Client: My target is a RelE/ParE family toxin from Aromatoleum, part of a type II toxin-antitoxin system: MTPTQRASVAATPHFAACLEEAKAFFVEQDETTADERFRVLRAELREMTETLGWAPAGGRPARFFAGRSVQARIRARKVQALADEAGLPHLREYVLKNHVVLYANSSDRVVLLAIRHQRQLSYVI

My starting minibinder has 64 residues: MDENMTFLEKLKVYIKENGVSSEQLKAVIFEYGNEISEKQKDLSASEAQEAFIKEALEKLKANQ

Predicted starting complex, target first:
């Protein structure tokens, strides 16, 4: 069977902003390697986007930091409610080498919401 | 399996080790992925991805 079905994959403006912050972080750490590190990250995101097209459920269910912060719980509920209203009932994380991508999906749609470094405790939302 | 491997890298290893059709496994993942994913929500990211792929392989073999 040739796979002709694919989920659409789109990014929010917030995801784009998170990605620019990741680039800025690379520059802050080491300006001489930042462009290379960002190119590698973009290649990982391109591969992830292709993979999510045929495996929208390939990420794990998202884990929000319940019981640790009232603000974190409020943000998690807001994100889940927006995803539900958009017809995107699954909130998931896709794990990269050094980053984690938060996304929402249905059976045929994927929307990238945020990206964080693995050492960060939470997404900026 | 290496914790730093991506989902796709792990999938390629399991396809080779099990001698299955990449396209058939991808079709199973597309159709059953949400169901399979819910079984792994309490696992670490690495454990969840490996369990996901193994369950997809079991689904594929059961359908053959």
């Amino acid at each position: 069977m040739t796979p002709t079905q694919r989920a659409s994959v789109a990014a929010t403006p917030h995801f784009a902003a998170c990605l620019e912050e990741a680039k800025a972080f690379f520059v802050e750490q080491d300006e001489t390697t930042a462009d290379e590190r960002f190119r590698v990250l973009r290649a990982e995101l391109r591969e992830m986007t292709e993979t999510l097209g045929w495996a929208p459920a390939g990420g794990r269910p998202a884990r929000f930091f319940a019981g640790r912060s009232v603000q974190a719980r409020i943000r998690a509920r807001k994100v889940q409610a927006l995803a539900d209203e958009a017809g995107l009932p699954h909130l998931r994380e896709y794990v990269l080498k050094n980053h984690v991508v938060l996304y929402a999906n249905s059976s045929d749609r994927v929307v990238l919401l945020a990206i964080r470094h693995q050492r960060q405790l939470s997404y900026v939302i | 399996m290496d914790e730093n491997m991506t989902f796709l890298e792990k999938l390629k290893v399991y396809i080779k080790e099990n001698g299955v059709s990449s396209e058939q496994l991808k079709a199973v993942i597309f159709e059953y992925g949400n169901e399979i994913s819910e079984k792994q929500k309490d696992l670490s990211a690495s454990e969840a991805q490996e369990a996901f792929i193994k369950e997809a392989l079991e689904k594929l073999k059961a359908n053959q």

Where does it sit?

Consultant: Its three helices cover the target's helical Trp54, the following loop and nearby strands. Every structure and outcome here is a model's prediction rather than a laboratory measurement.

Client: In the binder, loop residue Asn4 grazes target Lys97, and Phe52 in helix 3 rests on target Ala57. Is Asn4 to His with Phe52 to Tyr neutral for binding?

Consultant: No, it's predicted to be detrimental, with no reliable placement. The added hydroxyl may suit that nonpolar contact poorly, but either mutation could be responsible. The start remains the working design.

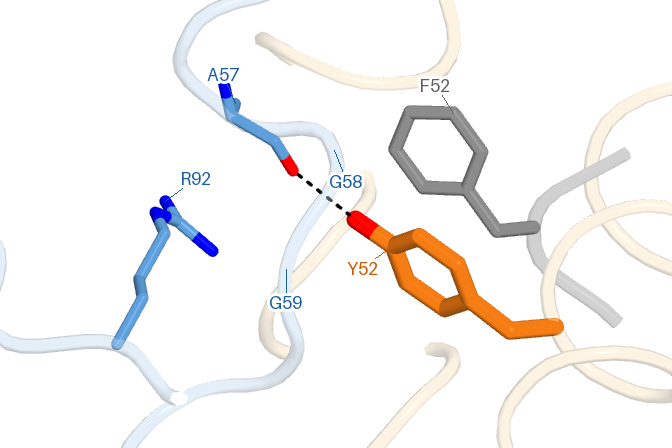
Phe52 to Tyr near target Ala57, Gly58, Gly59 and Arg92, with the old side chain gray, the new orange and target residues blue. Each close-up shows one of several predicted models, with close polar atoms joined by dashes; some don't hold up in repeat predictions, and the text doesn't count them.

Client: Loop residue Lys41 brushes target Pro61 and Arg63. Would Lys41 to Ala make binding worse or better?

Consultant: Better, by prediction, so it's kept. Ala41's backbone hydrogen-bonds to target Arg63. Removing a positive charge beside that arginine probably eases the approach.

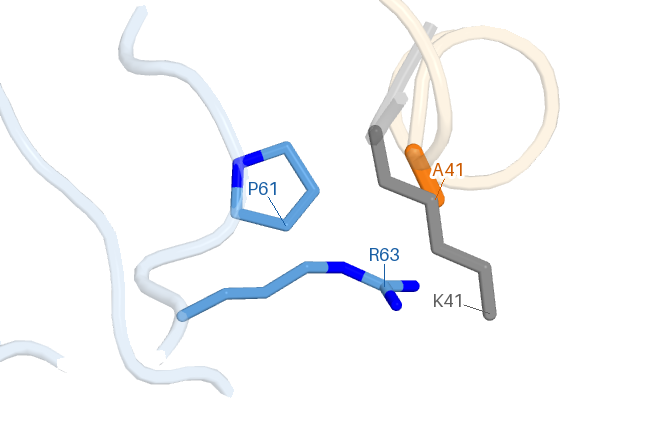
Lys41 to Ala beside target Pro61 and Arg63.

Client: Leu11 in helix 1 lies against target Trp54. Which binds more tightly, Leu11 to Tyr or the working design?

Consultant: The tyrosine variant, in the model, and it becomes the working design. Tyr11 still meets Trp54, while binder Leu8 loses that contact. An aromatic ring may cover the tryptophan better.

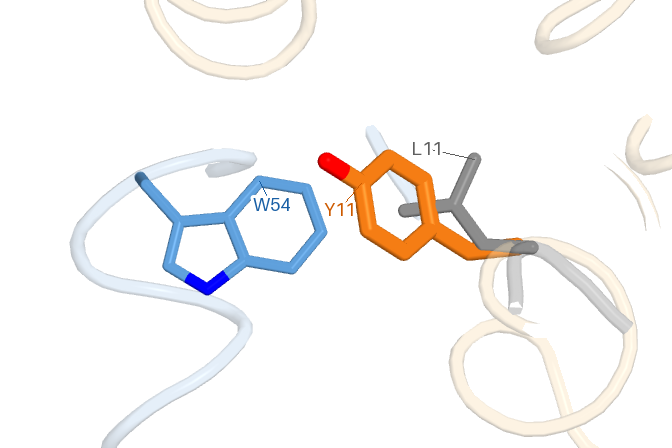
Leu11 to Tyr beside target Trp54.

Client: Ile29 in helix 2 contacts target Trp54 and Ala55. Is Ile29 to Thr an improvement?

Consultant: No, it's a predicted step backward, so Ile29 stays. Thr29 keeps Ala55 but trades packing on Trp54 for a hydrogen bond to its backbone. New hydrogen bonds apparently don't repay the lost nonpolar cover.

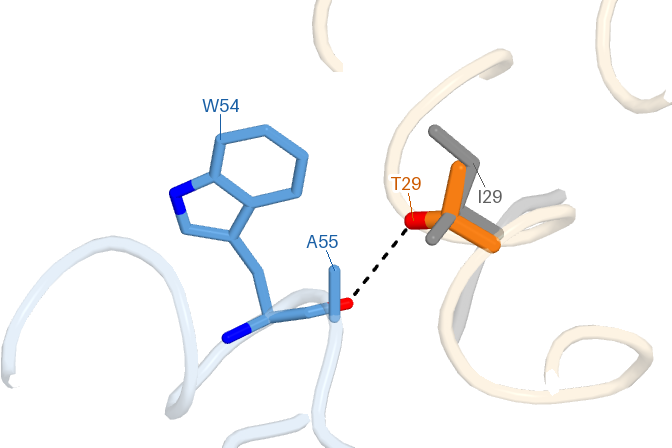
Ile29 to Thr beside target Trp54 and Ala55.

Client: In helix 2, Glu38 skims target His90 and Gln40 has no stable contact. Would Glu38 to Asp with Gln40 to Met be a gain or a loss?

Consultant: A predicted gain, and both carry forward. Asp38 forms a salt bridge with target Arg92, Met40 grazes target Pro61, and binder Ser37 gains contact with target Ala57. The shorter acid may position its charge better, though its contribution isn't isolated.

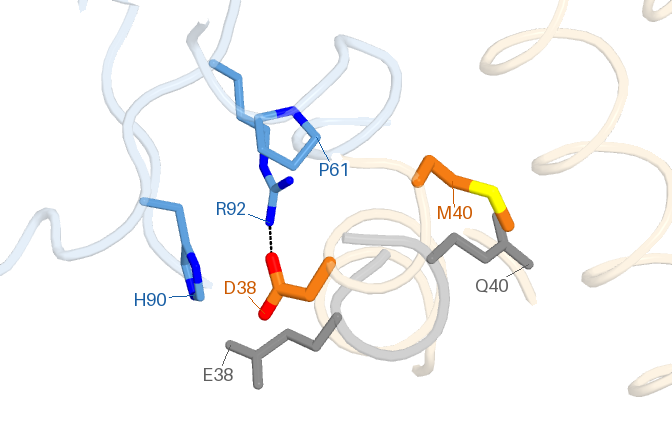
Glu38 to Asp and Gln40 to Met near target Pro61, His90 and Arg92.

Client: Phe7 in helix 1 sits on target Thr51 and Trp54. Would you expect Phe7 to Met to loosen the hold?

Consultant: No, the predicted hold is about the same, and Phe7 stays. Met7 keeps Thr51 and exchanges Trp54 for target Gly58 and Tyr94. A flexible nonpolar chain seems an adequate substitute.

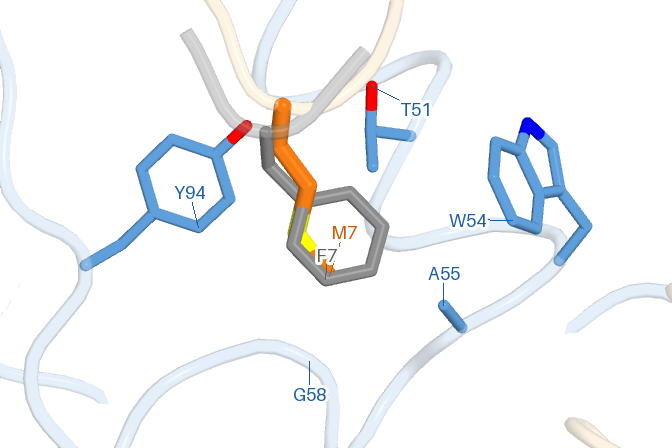
Phe7 to Met near target Thr51, Trp54, Ala55, Gly58 and Tyr94.

Client: Phe7 and Tyr11 share target Trp54, while Ser37 in helix 2 hydrogen-bonds to target Arg92 and the backbone of Ala57 and Gly59. Is combining Phe7 to Met, Tyr11 to Trp and Ser37 to Glu neutral?

Consultant: No, it's predicted to be very detrimental, with no dependable binding position, so it's dropped. Met7 alone is tolerated, which casts suspicion on the others or the combination. Glutamate may crowd the serine's niche and cannot donate hydrogen bonds as its hydroxyl does.

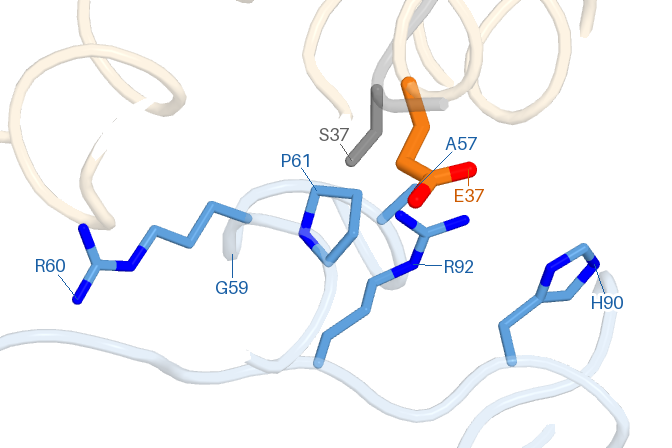
Ser37 to Glu, overlaid on the earlier design's pose, near target Ala57, Gly59, Arg60, Pro61, His90 and Arg92.

Client: Phe30 in helix 2 spans target Gln5, Arg6, Ala7, Trp54, Pro56 and Asp108. Would Phe30 to Met bind worse or better?

Consultant: Neither, by prediction, so Phe30 stays. Met30 retains only Trp54 and Pro56, suggesting that the outer contacts are dispensable here.

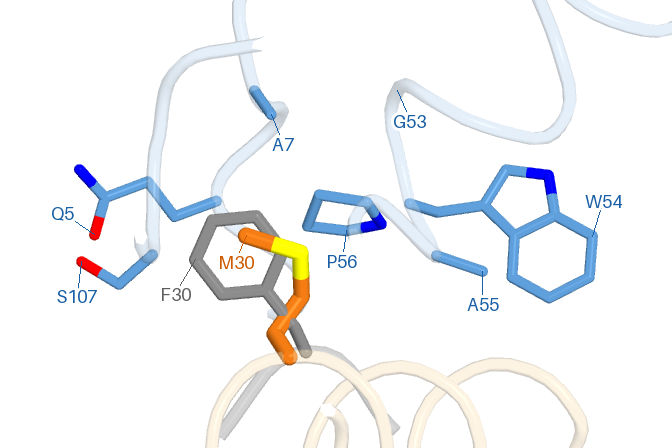
Phe30 to Met near target Gln5, Ala7, Trp54 and Pro56.

Client: Leu8 in helix 1 touches target Glu47, and loop residue Leu43 hydrogen-bonds through its backbone to target Arg63. Which holds tighter, Leu8 to Tyr with Leu43 to Ile, or the working design?

Consultant: The working design is predicted to, and it stands. Tyr8 adds target Trp54 and Ile43 keeps the backbone bond, but binder Ser37 loses its bond to target Ala57, and binder Phe30 leaves target Asp108. The pair may shift helix 2 unfavorably.

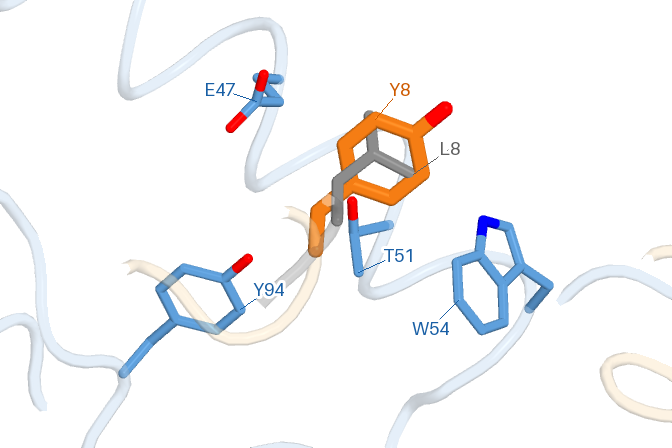
Leu8 to Tyr near target Glu47, Thr51, Trp54 and Tyr94.

Client: Phe30 has that broad patch, and Gln49 in helix 3 just reaches target Val95. Is Phe30 to Leu with Gln49 to Phe an improvement?

Consultant: No, it's a large predicted step backward and is discarded. Leu30 keeps target Gln5, Trp54 and Pro56, Phe49 finds no lasting partner, and binder Leu43 loses its bond to target Arg63. Since Met30 is tolerated, losing the ring alone is an unlikely explanation.

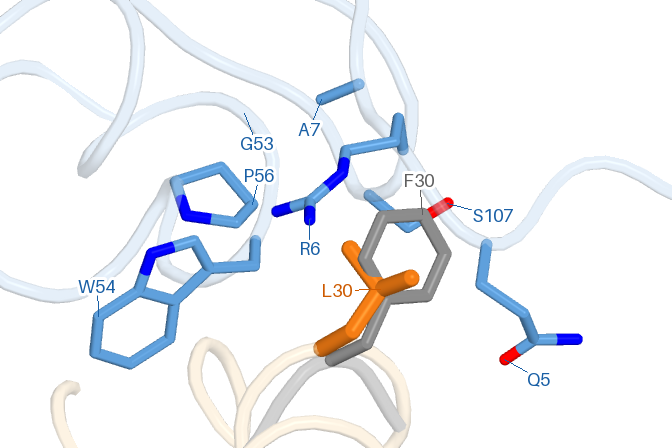
Phe30 to Leu near target Gln5, Arg6, Ala7, Trp54 and Pro56.

Client: Loop residue Thr6 hydrogen-bonds to target Glu47, while Lys12 in helix 1 and Ser46 in helix 3 have no consistent contacts. Are Thr6 to Ser, Lys12 to Glu and Ser46 to His together a gain or a loss?

Consultant: A gain in the model, and all join the working design. Ser6 keeps the bond, and the others remain clear of the target. The contacts don't explain this result.

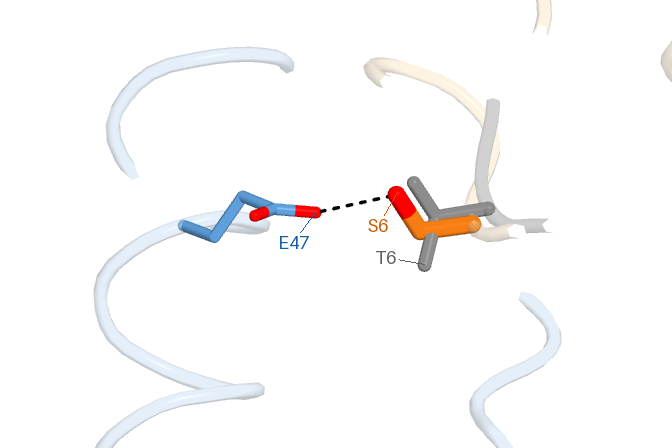
Thr6 to Ser beside target Glu47.

Client: Ile29 covers target Trp54 and Ala55, Asp38 pairs with target Arg92, and Leu43's backbone bonds to target Arg60 and Arg63. Would Ile29 to Leu, Asp38 to Glu and Leu43 to Lys loosen the hold?

Consultant: Yes, it's predicted to loosen, so none is kept. Leu29 loses Ala55, Glu38 gives up the salt bridge and merely brushes target His90, and Lys43 loses Arg60. Lysine may also repel those arginines, but the effects can't be separated.

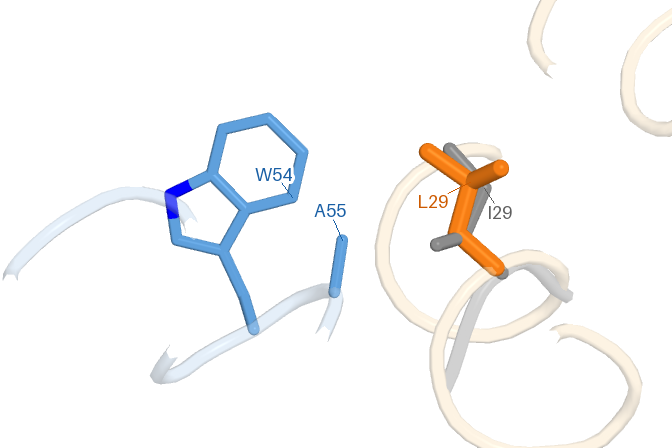
Ile29 to Leu beside target Trp54 and Ala55.

Client: Tyr11 rests on target Trp54. Is Tyr11 to Trp alone neutral?

Consultant: No, it's predicted to be detrimental, and Tyr11 stays. Trp11 still meets Trp54, but binder Ile29 loses it, and binder Phe7 and Phe30 shed contacts too. The larger ring probably displaces its neighbors.

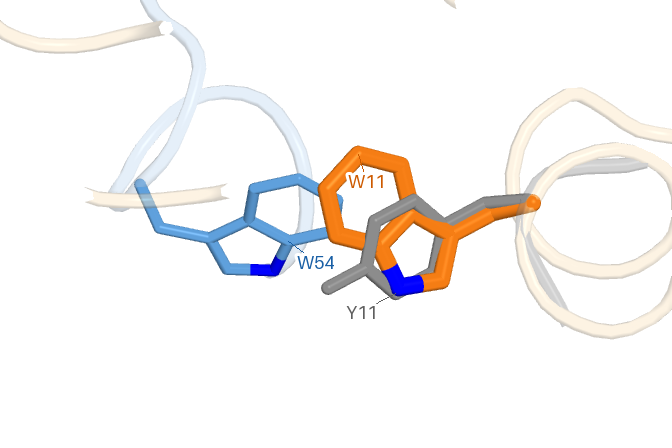
Tyr11 to Trp beside target Trp54.

Client: Phe7 now contacts target Thr51, Trp54, Gly58 and Tyr94, and Phe30 retains its patch. Would Phe7 to Ile with Phe30 to Met be worse or better?

Consultant: Much worse by prediction, with no trustworthy placement, so both are dropped. Met30 is tolerated in an earlier design, so branched Ile7 may fit poorly, or losing both rings may be too much.

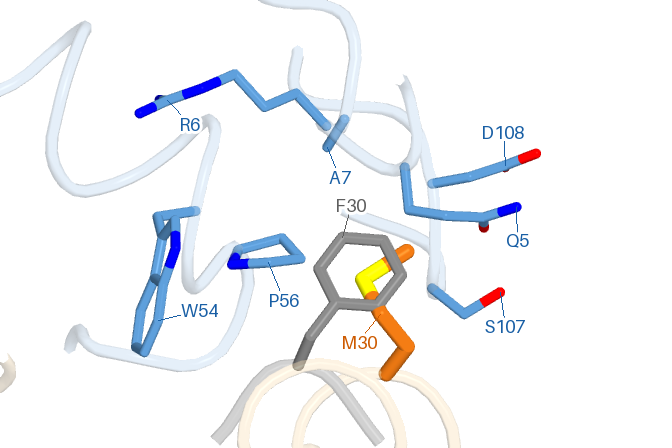
Phe30 to Met near target Gln5, Arg6, Ala7, Trp54, Pro56 and Asp108.

Client: Tyr11 covers target Trp54 and Asp38 pairs with target Arg92. Which binds more tightly, Tyr11 to Gly with Asp38 to Glu, or the working design?

Consultant: The working design, by a wide predicted margin, so it stands. The variant has no convincing pose. Glycine removes the ring and can destabilize a helix, while glutamate probably forfeits the salt bridge.

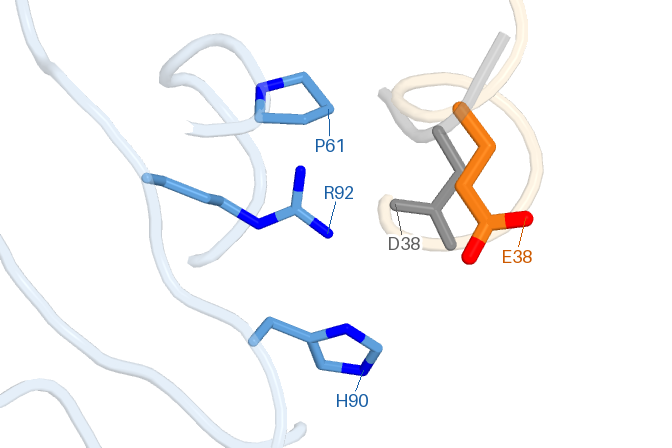
Asp38 to Glu near target Pro61, His90 and Arg92.

Client: Phe7 lies by target Trp54, Gly33 in helix 2 grazes target Ala57, and Leu43's backbone holds target Arg60 and Arg63. Is Phe7 to Thr with Gly33 to Ala and Leu43 to Glu an improvement?

Consultant: No, it's a major predicted step backward with no reliable pose, and is dropped. Threonine offers less nonpolar surface, and alanine might crowd the target's loop, but no single cause is established.

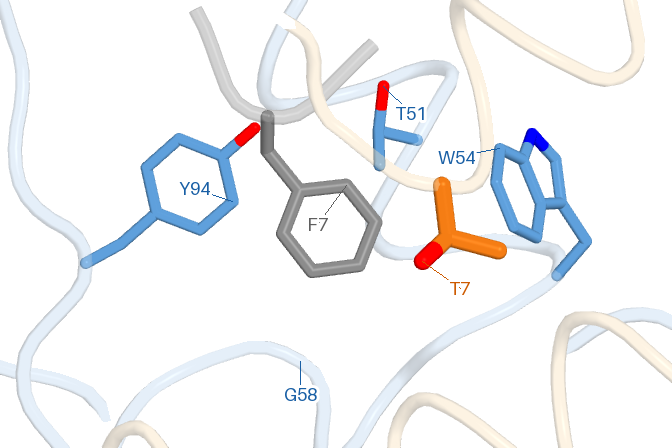
Phe7 to Thr, overlaid on the earlier design's pose, near target Thr51, Trp54, Gly58 and Tyr94.

Client: Which design is best overall?

Consultant: The one carrying Thr6 to Ser, Leu11 to Tyr, Lys12 to Glu, Glu38 to Asp, Gln40 to Met, Lys41 to Ala and Ser46 to His. It is predicted to bind far better than the start, with a confidently modelled interface: MDENMSFLEKYEVYIKENGVSSEQLKAVIFEYGNEISDKMADLSAHEAQEAFIKEALEKLKANQ

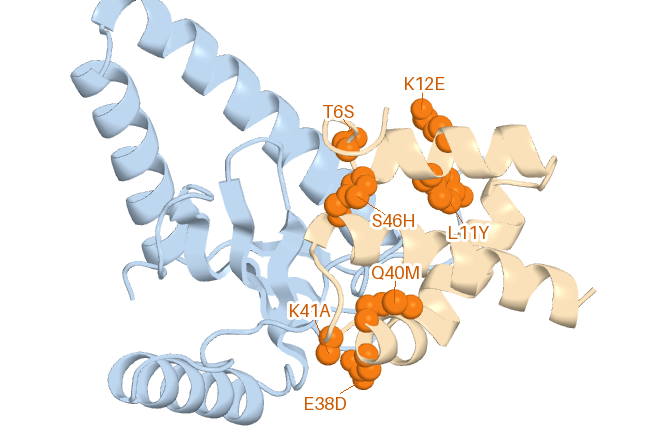
The whole final complex, with the target pale blue, the binder pale orange and side chains differing from the start as orange spheres.

Client: What does this target want from a binder?

Consultant: The predictions favor nonpolar cover around target Trp54, from binder Phe7, Tyr11, Ile29 and Phe30, with Phe52 on the adjoining target loop. Methionine can substitute at 7 or 30 individually. At 11, tyrosine beats both leucine and tryptophan.

They also favor short polar side chains, with binder Asn34, Ser37 and Asp38 engaging target Arg92, and a hydroxyl at binder position 6 for target Glu47. The binder's backbone at Ala41 and Leu43 holds target Arg63.

They argue against lysine at binder position 41, threonine at 29 and tryptophan at 11. Glutamate at 37 or 38, glycine at 11, and isoleucine or threonine at 7 also look risky, though that evidence comes only from combined mutations.